A phenylalanine, its ring set in a loop just ahead of a helix, marked the site on this target, an HTH cro/C1-type domain-containing protein from Eubacteriales. The binder was an antibody Fv, with residues numbered sequentially along each chain. All structures and binding outcomes described here came from computer prediction rather than measurement.

Target sequence: METLKHKPYMKLKGKMKENNIIANDLAHLLNISSTAVLQKINGQSDFFLSEATKIVNEYNWKYEIFLN

Starting heavy and light chains: VH: QVQLVQSGAEVKKPGASVKVSCKASGYTSTDALSSWVRQAPGQGIEWMGWILVDSGNTNYAQKVQGRVTMTTDRSTSTAYMDLRSLRSDDTAVYYCARGPFGDDDYGIYFDGMEVWGQGTTVTVSS VL: DVVMTQSPLSLPVTLGQPASISCRSSQSLLDSDGNTYLNWFQQRPGQSPRRLIYKVSNRDSGVPDRFSGSGSGTDFTLKISRVEAEDVGFYYCMQSAFKPFTFGGGTKVEIK

Computed backbone of the complex, before any changes:
Amino acid sequence: METLKHKPYMKLKGKMKENNIIANDLAHLLNISSTAVLQKINGQSDFFLSEATKIVNEYNWKYEIFLN
Amino acid sequence: QVQLVQSGAEVKKPGASVKVSCKASGYTSTDALSSWVRQAPGQGIEWMGWILVDSGNTNYAQKVQGRVTMTTDRSTSTAYMDLRSLRSDDTAVYYCARGPFGDDDYGIYFDGMEVWGQGTTVTVSS
Amino acid sequence: DVVMTQSPLSLPVTLGQPASISCRSSQSLLDSDGNTYLNWFQQRPGQSPRRLIYKVSNRDSGVPDRFSGSGSGTDFTLKISRVEAEDVGFYYCMQSAFKPFTFGGGTKVEIK
């Protein structure tokens, strides 16, 4: 049983769906596994600031997508 | 040489607002992050938030979320922190800090807190 | 948010003697890029903070070599090999691995 570190990033999920971006795309961008990406999105772990910054810069998004 | 000069001390009543400015001189185009912290009398440093200078992307501490707005004016090299609905526990010295953010070509990560302003005392009292 | 815990809160030292300040984070600061984003700041009485050390052990320009940092994961140490009068003040660890940035509660170094 895993206790969540944060609520799932629903704004990030929405941006991904809107732009046809899947977990594997972020996995390649961040050089981590798709499983690790899903865990970070769903609150089992969190993105490092470096990882969040790569996502924001790659897609020209706002850091606000990591707010719940 | 880079310097950050902040606006002068402010005395405010509860419920008012304060806008602190932070003007940079000698800064280069590599300056990417502007951060704000505060330090209540006899207390430690509390992070309030930051703003990416070029994009305007912001991140605020949850404790001040909804009461704070951070902006930049690139034409004057000035950052602003506007704190609204002031309470007595907002009494503090407010500092701005700036610097490069993220990795450079050598893999050195910068946290944007290379240079600090002199501080602005904000006192909130009845 | 990542909680940063410093000890001791107060550290009286004799001039010329070593000082050691501990900092612990509530989660690992080791990034997948292999870097550990733990920084140290000094605040002399009546002055603004000044960064001393970034990424655990890298001294900023102009910082004397008597200051050194070490540690990994969640446990970090700032050492002053021989305390000088100018080293009096507060010392803060700060993590920049996760947003938002968070500081430790501070350690007051004073000459006894």

At the start, light CDR-L3 lay along target D46 to L49, including that phenylalanine, F48. Light CDR-L1 reached target F48, S50 and E51, while heavy CDR-H2 gathered around target Y63. Each trial mutated the working design, the best so far, and was compared with it.

Trial 1 changed L to Q at heavy position 52, where the CDR-H2 leucine rested against target Y63. The modelled interaction got much weaker, and the variant could not be placed reliably. A polar amide was probably a poor substitute for a hydrocarbon beside the tyrosine ring.

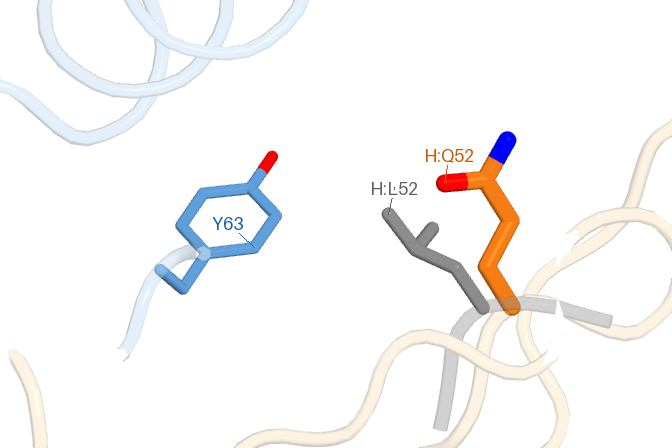
Heavy L to Q at position 52 near target Y63, with the variant laid onto the earlier pose, the old side chain gray, the new one orange and the target blue. Each close-up shows one of several predicted models, with close polar atoms joined by dashes; a bond that most other predictions lack is treated as absent in the text.

Trial 2 changed Y to W at light position 37, a CDR-L1 residue with no consistent target contact. The mutation was expected to enhance affinity greatly, and it entered the working design. The tryptophan only grazed target S50, but light D33 gained a salt bridge with target K54, and heavy D103 a hydrogen bond to target N57. Light S32 lost its hydrogen bond to target E51, while light D31 no longer sat near that residue's like charge. The larger ring may have helped indirectly, by settling the loops into a better electrostatic fit.

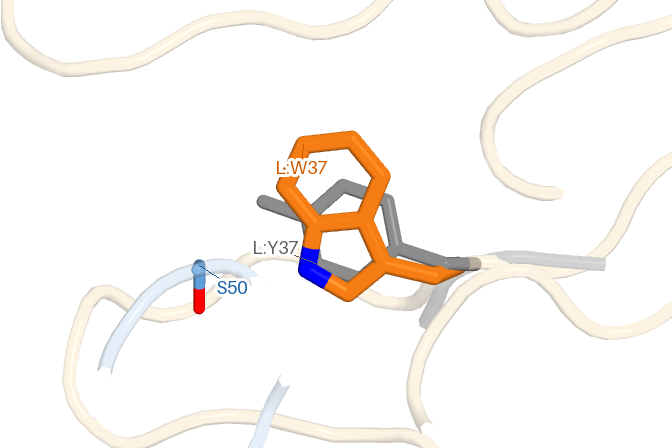
Light Y to W at position 37, with target S50.

In trial 3, the mutation was S to D at light position 96, where the CDR-L3 serine brushed target L49. The variant scored below the working design. The aspartate made equally little contact, and heavy D103 lost its hydrogen bond to target N57. A charge may have been costly so near the hydrophobic leucine.

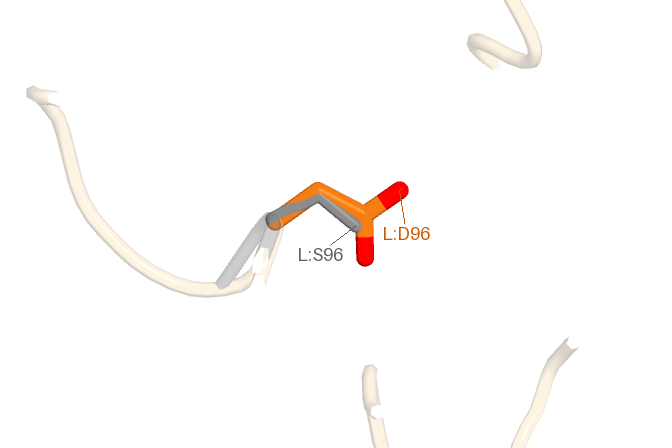
Light S to D at position 96, with no target residue near enough to draw.

Trial 4 changed F to Y at heavy position 101 in CDR-H3, whose ring by then leaned on target T53. Predicted affinity stayed about level, so the phenylalanine remained. The tyrosine held no consistent contact, and the bond from heavy D103 to target N57 disappeared, suggesting that neither interaction was decisive.

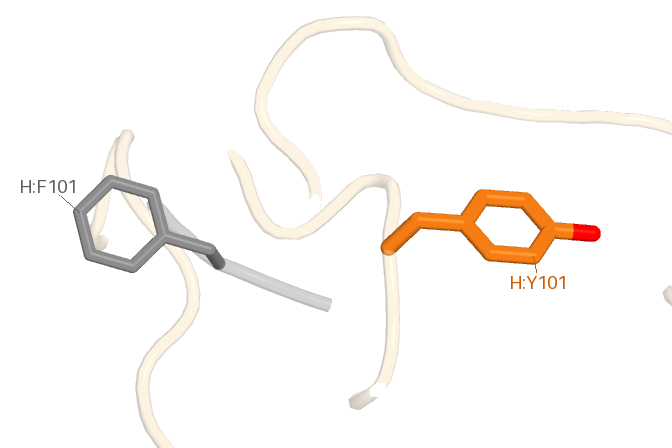
Heavy F to Y at position 101, with the old binder laid onto the new pose and no target residue in drawing range.

Trial 5 reversed a charge in CDR-L1 with D to K at light position 33, the salt-bridge partner of target K54. By the model, the variant was far less likely to bind. No dependable pose emerged, plausibly because an attraction had become a repulsion between lysines.

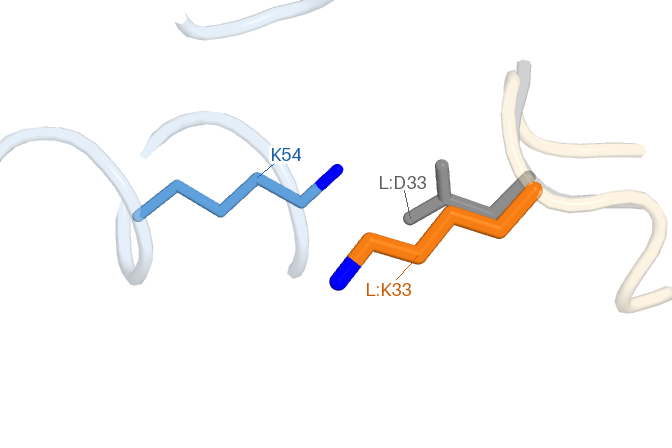
Light D to K at position 33 near target K54, with the variant laid onto the earlier pose.

Trial 6 changed L to Q at light position 29, which made only glancing contact with target F48. The variant scored far below the working design. The glutamine still skimmed that ring, while light S32 regained its bond to target E51 and light K99 met target F66, so the contacts did not explain the drop. A hydrophobic residue here often anchors CDR-L1 in its own domain, and that support may have been lost.

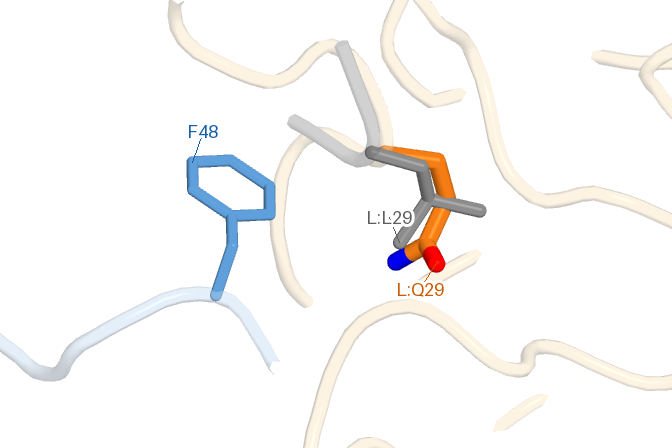
Light L to Q at position 29, with target F48.

Further along that loop, trial 7 changed S to F at light position 32, whose serine was hydrogen-bonded to the backbone of target L30. This was expected to reduce affinity sharply. The phenylalanine lay against target N31 and I32, but its ring could not supply the hydrogen bond and was perhaps too bulky for this polar edge of the site.

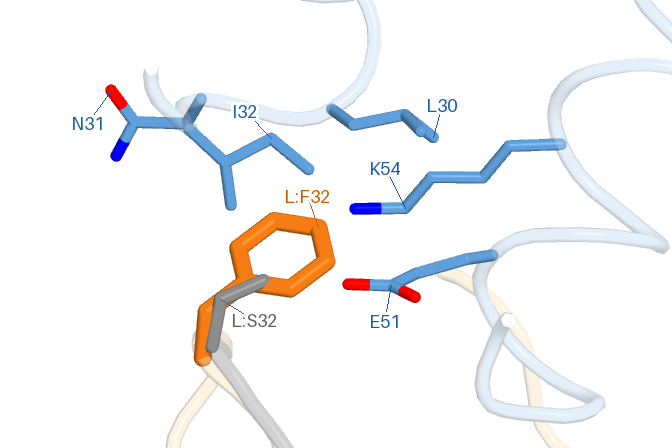
Light S to F at position 32, with target L30, N31, I32, E51 and K54.

Trial 8 combined D to V at heavy position 103 with F to V at light position 101. The aspartate had hydrogen-bonded to target N57, and the phenylalanine had pressed on target L49. The modelled interaction got stronger, and both mutations were carried forward. Each valine touched the same partner only lightly. Heavy L52 regained contact with target Y63 and light S32 bonded to target E51, while light F98 left target D46. Shedding charge and bulk may have let the chains seat better, though neither mutation could be credited alone.

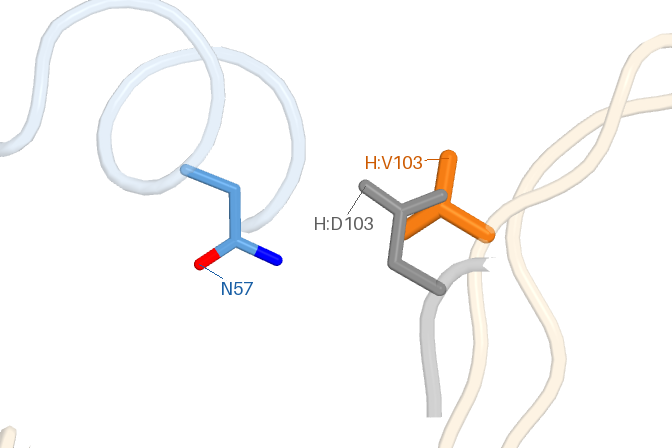
Heavy D to V at position 103, with target N57.

Trial 9 changed D to V at light position 31, where the aspartate lay against target F48 and hydrogen-bonded to target S50. The variant was much less likely to bind, by the model, and its placement was uncertain. Valine could offer a nonpolar surface to the ring but no partner for the serine hydroxyl, which may explain the loss.

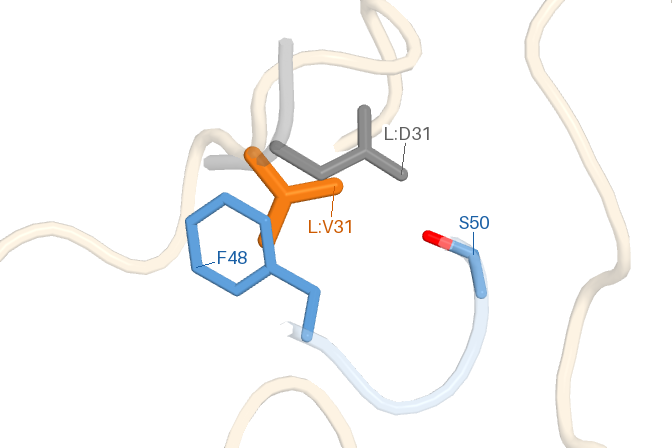
Light D to V at position 31, with target F48 and S50.

In trial 10, the mutation was N to Q at heavy position 57. This CDR-H2 asparagine hydrogen-bonded to the backbone of target W61 and Y63 and nestled against target K62 and Y63. Lengthening it was expected to reduce affinity. The glutamine instead contacted target V56 and bonded to target N60. The extra methylene apparently carried the amide out of register with the backbone.

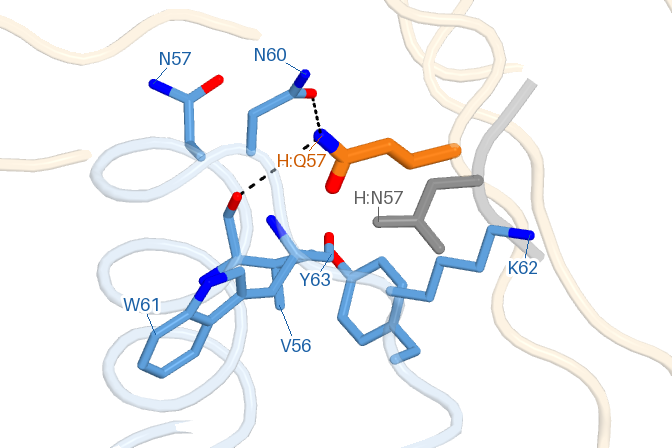
Heavy N to Q at position 57, with target V56, N57, N60, W61, K62 and Y63.

Trial 11 changed L to V at light position 30, at the fringe of target F48. The variant scored about even with the working design and was not kept. Valine made the same faint contact, so either aliphatic side chain seemed adequate.

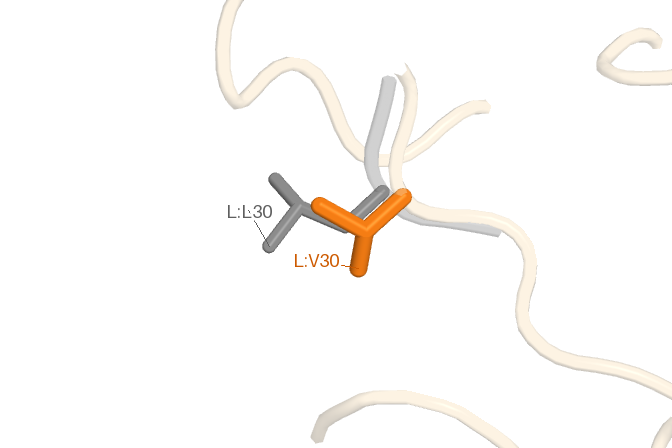
Light L to V at position 30, with no target residue close enough to show.

Trial 12 paired S to D at light position 32 with S to I at light position 96. The former serine bonded to target E51, and the latter brushed target L49. The modelled interaction was essentially unchanged, and both serines stayed. The aspartate contacted target I32 but brought a like charge near target E51, the isoleucine still only skimmed target L49, and heavy W50 came against target Y63. Gains and costs may have cancelled, or both mutations may have been mild.

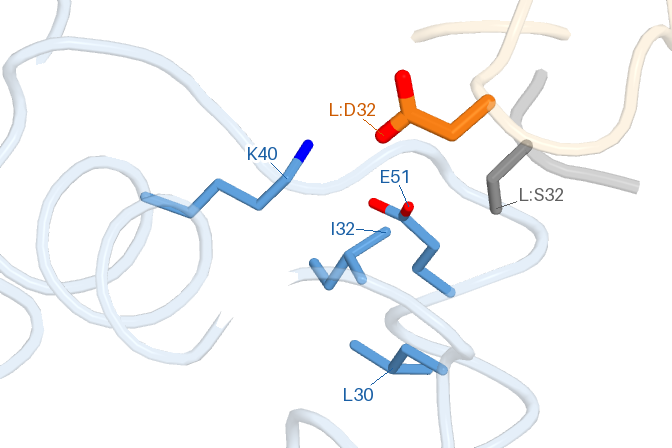
Light S to D at position 32, with target L30, I32, K40 and E51.

Trial 13 changed F to L at heavy position 110, a CDR-H3 residue without lasting target contact. The variant scored above the working design and replaced it. The leucine fitted against target L49 and T53, suggesting that a branched aliphatic chain suited this face of the helix better than a flat ring.

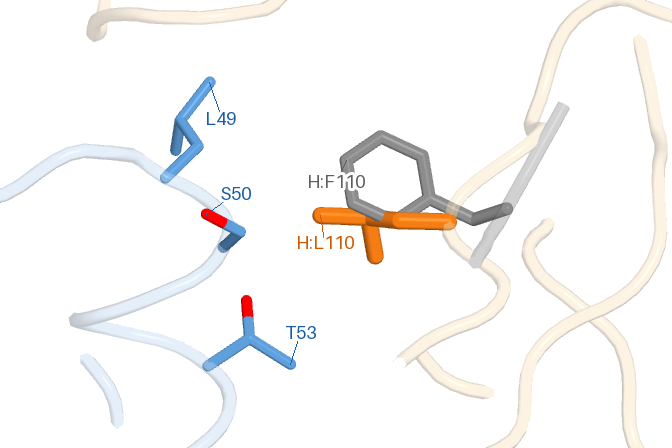
Heavy F to L at position 110, with target L49, S50 and T53.

Trial 14 revisited F to Y at heavy position 101, still beside target T53, in this new background. Predicted affinity hardly moved, and the mutation was left out. This time the tyrosine kept the contact and added a hydrogen bond to target N57. That bond may have repaid only the cost of taking the hydroxyl out of water.

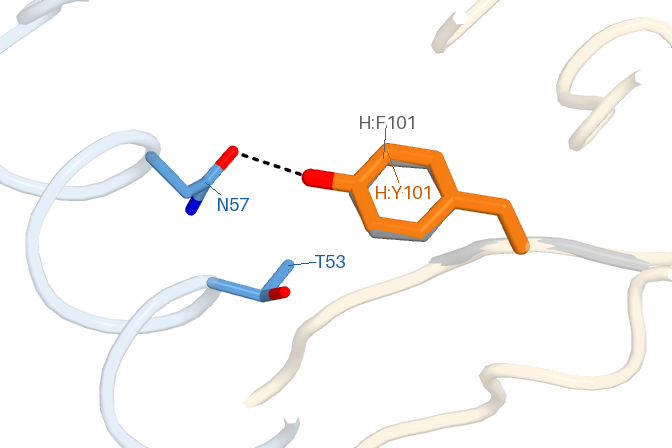
Heavy F to Y at position 101, with target T53 and N57.

Trial 15 changed A to W at light position 97. The CDR-L3 alanine sat against target F48, with its backbone hydrogen-bonded to that of target L49. The modelled interaction got far weaker, and no trustworthy pose was found. Backbone pairing requires a close approach, which so large a side chain probably obstructed.

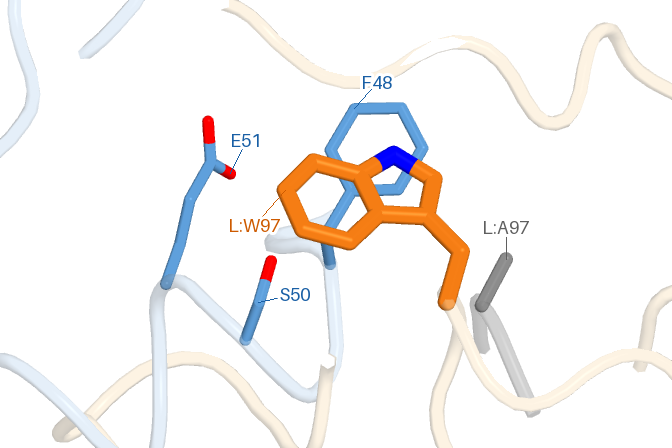
Light A to W at position 97 near target F48, S50 and E51, with the variant laid onto the earlier pose.

Trial 16 combined V to Y at heavy position 103, by then resting on target N57, with V to F at light position 101, which grazed target L49. Together they were expected to reduce affinity greatly. The tyrosine found no stable contact, though the restored phenylalanine met target L49 and light K99 bonded to the backbone of target F66. Heavy W50 lost its hydrogen bond to target Y63, heavy N57 its bond to the target W61 backbone, and heavy N59 its contact with target Y63. The added bulk may have pried CDR-H2 away, but the mutations' shares could not be separated.

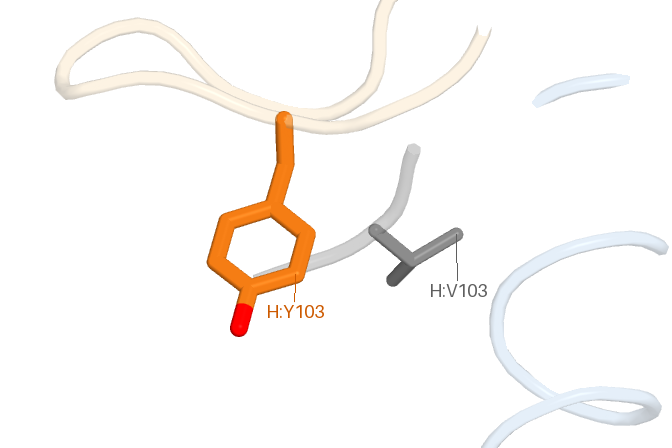
Heavy V to Y at position 103, with the old binder laid onto the new pose and no target residue near enough to draw.

Trial 17 joined L to F at light position 30 with A to V at light position 97. The leucine skimmed target F48, while the alanine lay against it and paired with the target L49 backbone. The variant scored far below the working design. The new residues preserved those contacts and light S32 reached target F48, but light W37 lost contact with target S50 and light F98 with target F47. Either enlargement, or both, may have crowded the region around target F48.

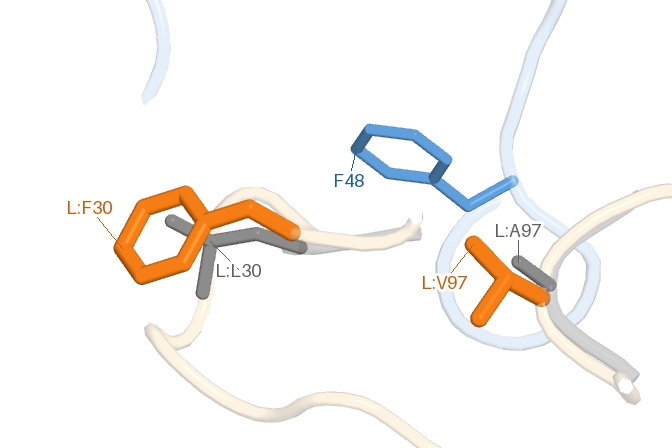
Light A to V at position 97 and L to F at position 30, with target F48.

The best design overall came from trial 13. It carried Y to W at light position 37, F to V at light position 101, D to V at heavy position 103 and F to L at heavy position 110. It scored far above the starting design, with a confidently predicted interface.

Final heavy and light chains: VH: QVQLVQSGAEVKKPGASVKVSCKASGYTSTDALSSWVRQAPGQGIEWMGWILVDSGNTNYAQKVQGRVTMTTDRSTSTAYMDLRSLRSDDTAVYYCARGPFGVDDYGIYLDGMEVWGQGTTVTVSS VL: DVVMTQSPLSLPVTLGQPASISCRSSQSLLDSDGNTWLNWFQQRPGQSPRRLIYKVSNRDSGVPDRFSGSGSGTDFTLKISRVEAEDVGFYYCMQSAFKPVTFGGGTKVEIK

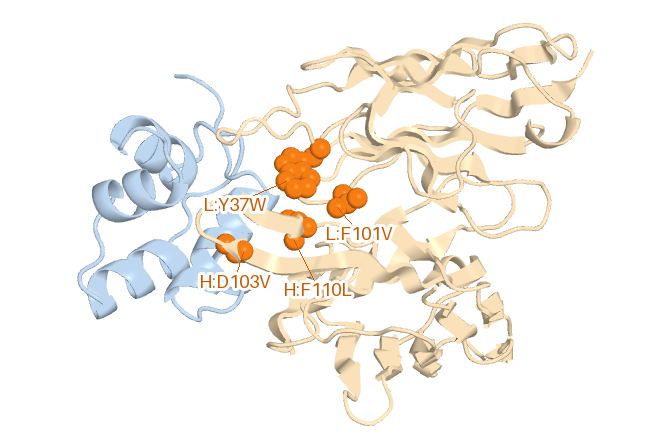
The final complex, with the target pale blue, the binder pale orange and the side chains that differ from the start as orange spheres.

Around target F48, the predictions favored a close fit: a small alanine at light 97 for backbone pairing with target L49, and light F98 along target D46 to F48. In CDR-L1, they favored aspartates at light 31 and 33 to meet target S50 and K54, tryptophan at 37 and leucine at 29. The helix face around target L49 and T53 was best served by leucine at heavy 110, alongside heavy I108 and either F or Y at heavy 101, with valines favored as a pair at heavy 103 and light 101. Target Y63 called for a hydrophobic neighbor at heavy 52 and the short amide of heavy N57 on its backbone, with heavy W50 and N59 also in contact. The predictions argued against a positive charge facing target K54, an acid at light 96, glutamine in place of the leucines at heavy 52 and light 29, and bulky rings at light 32 or 97.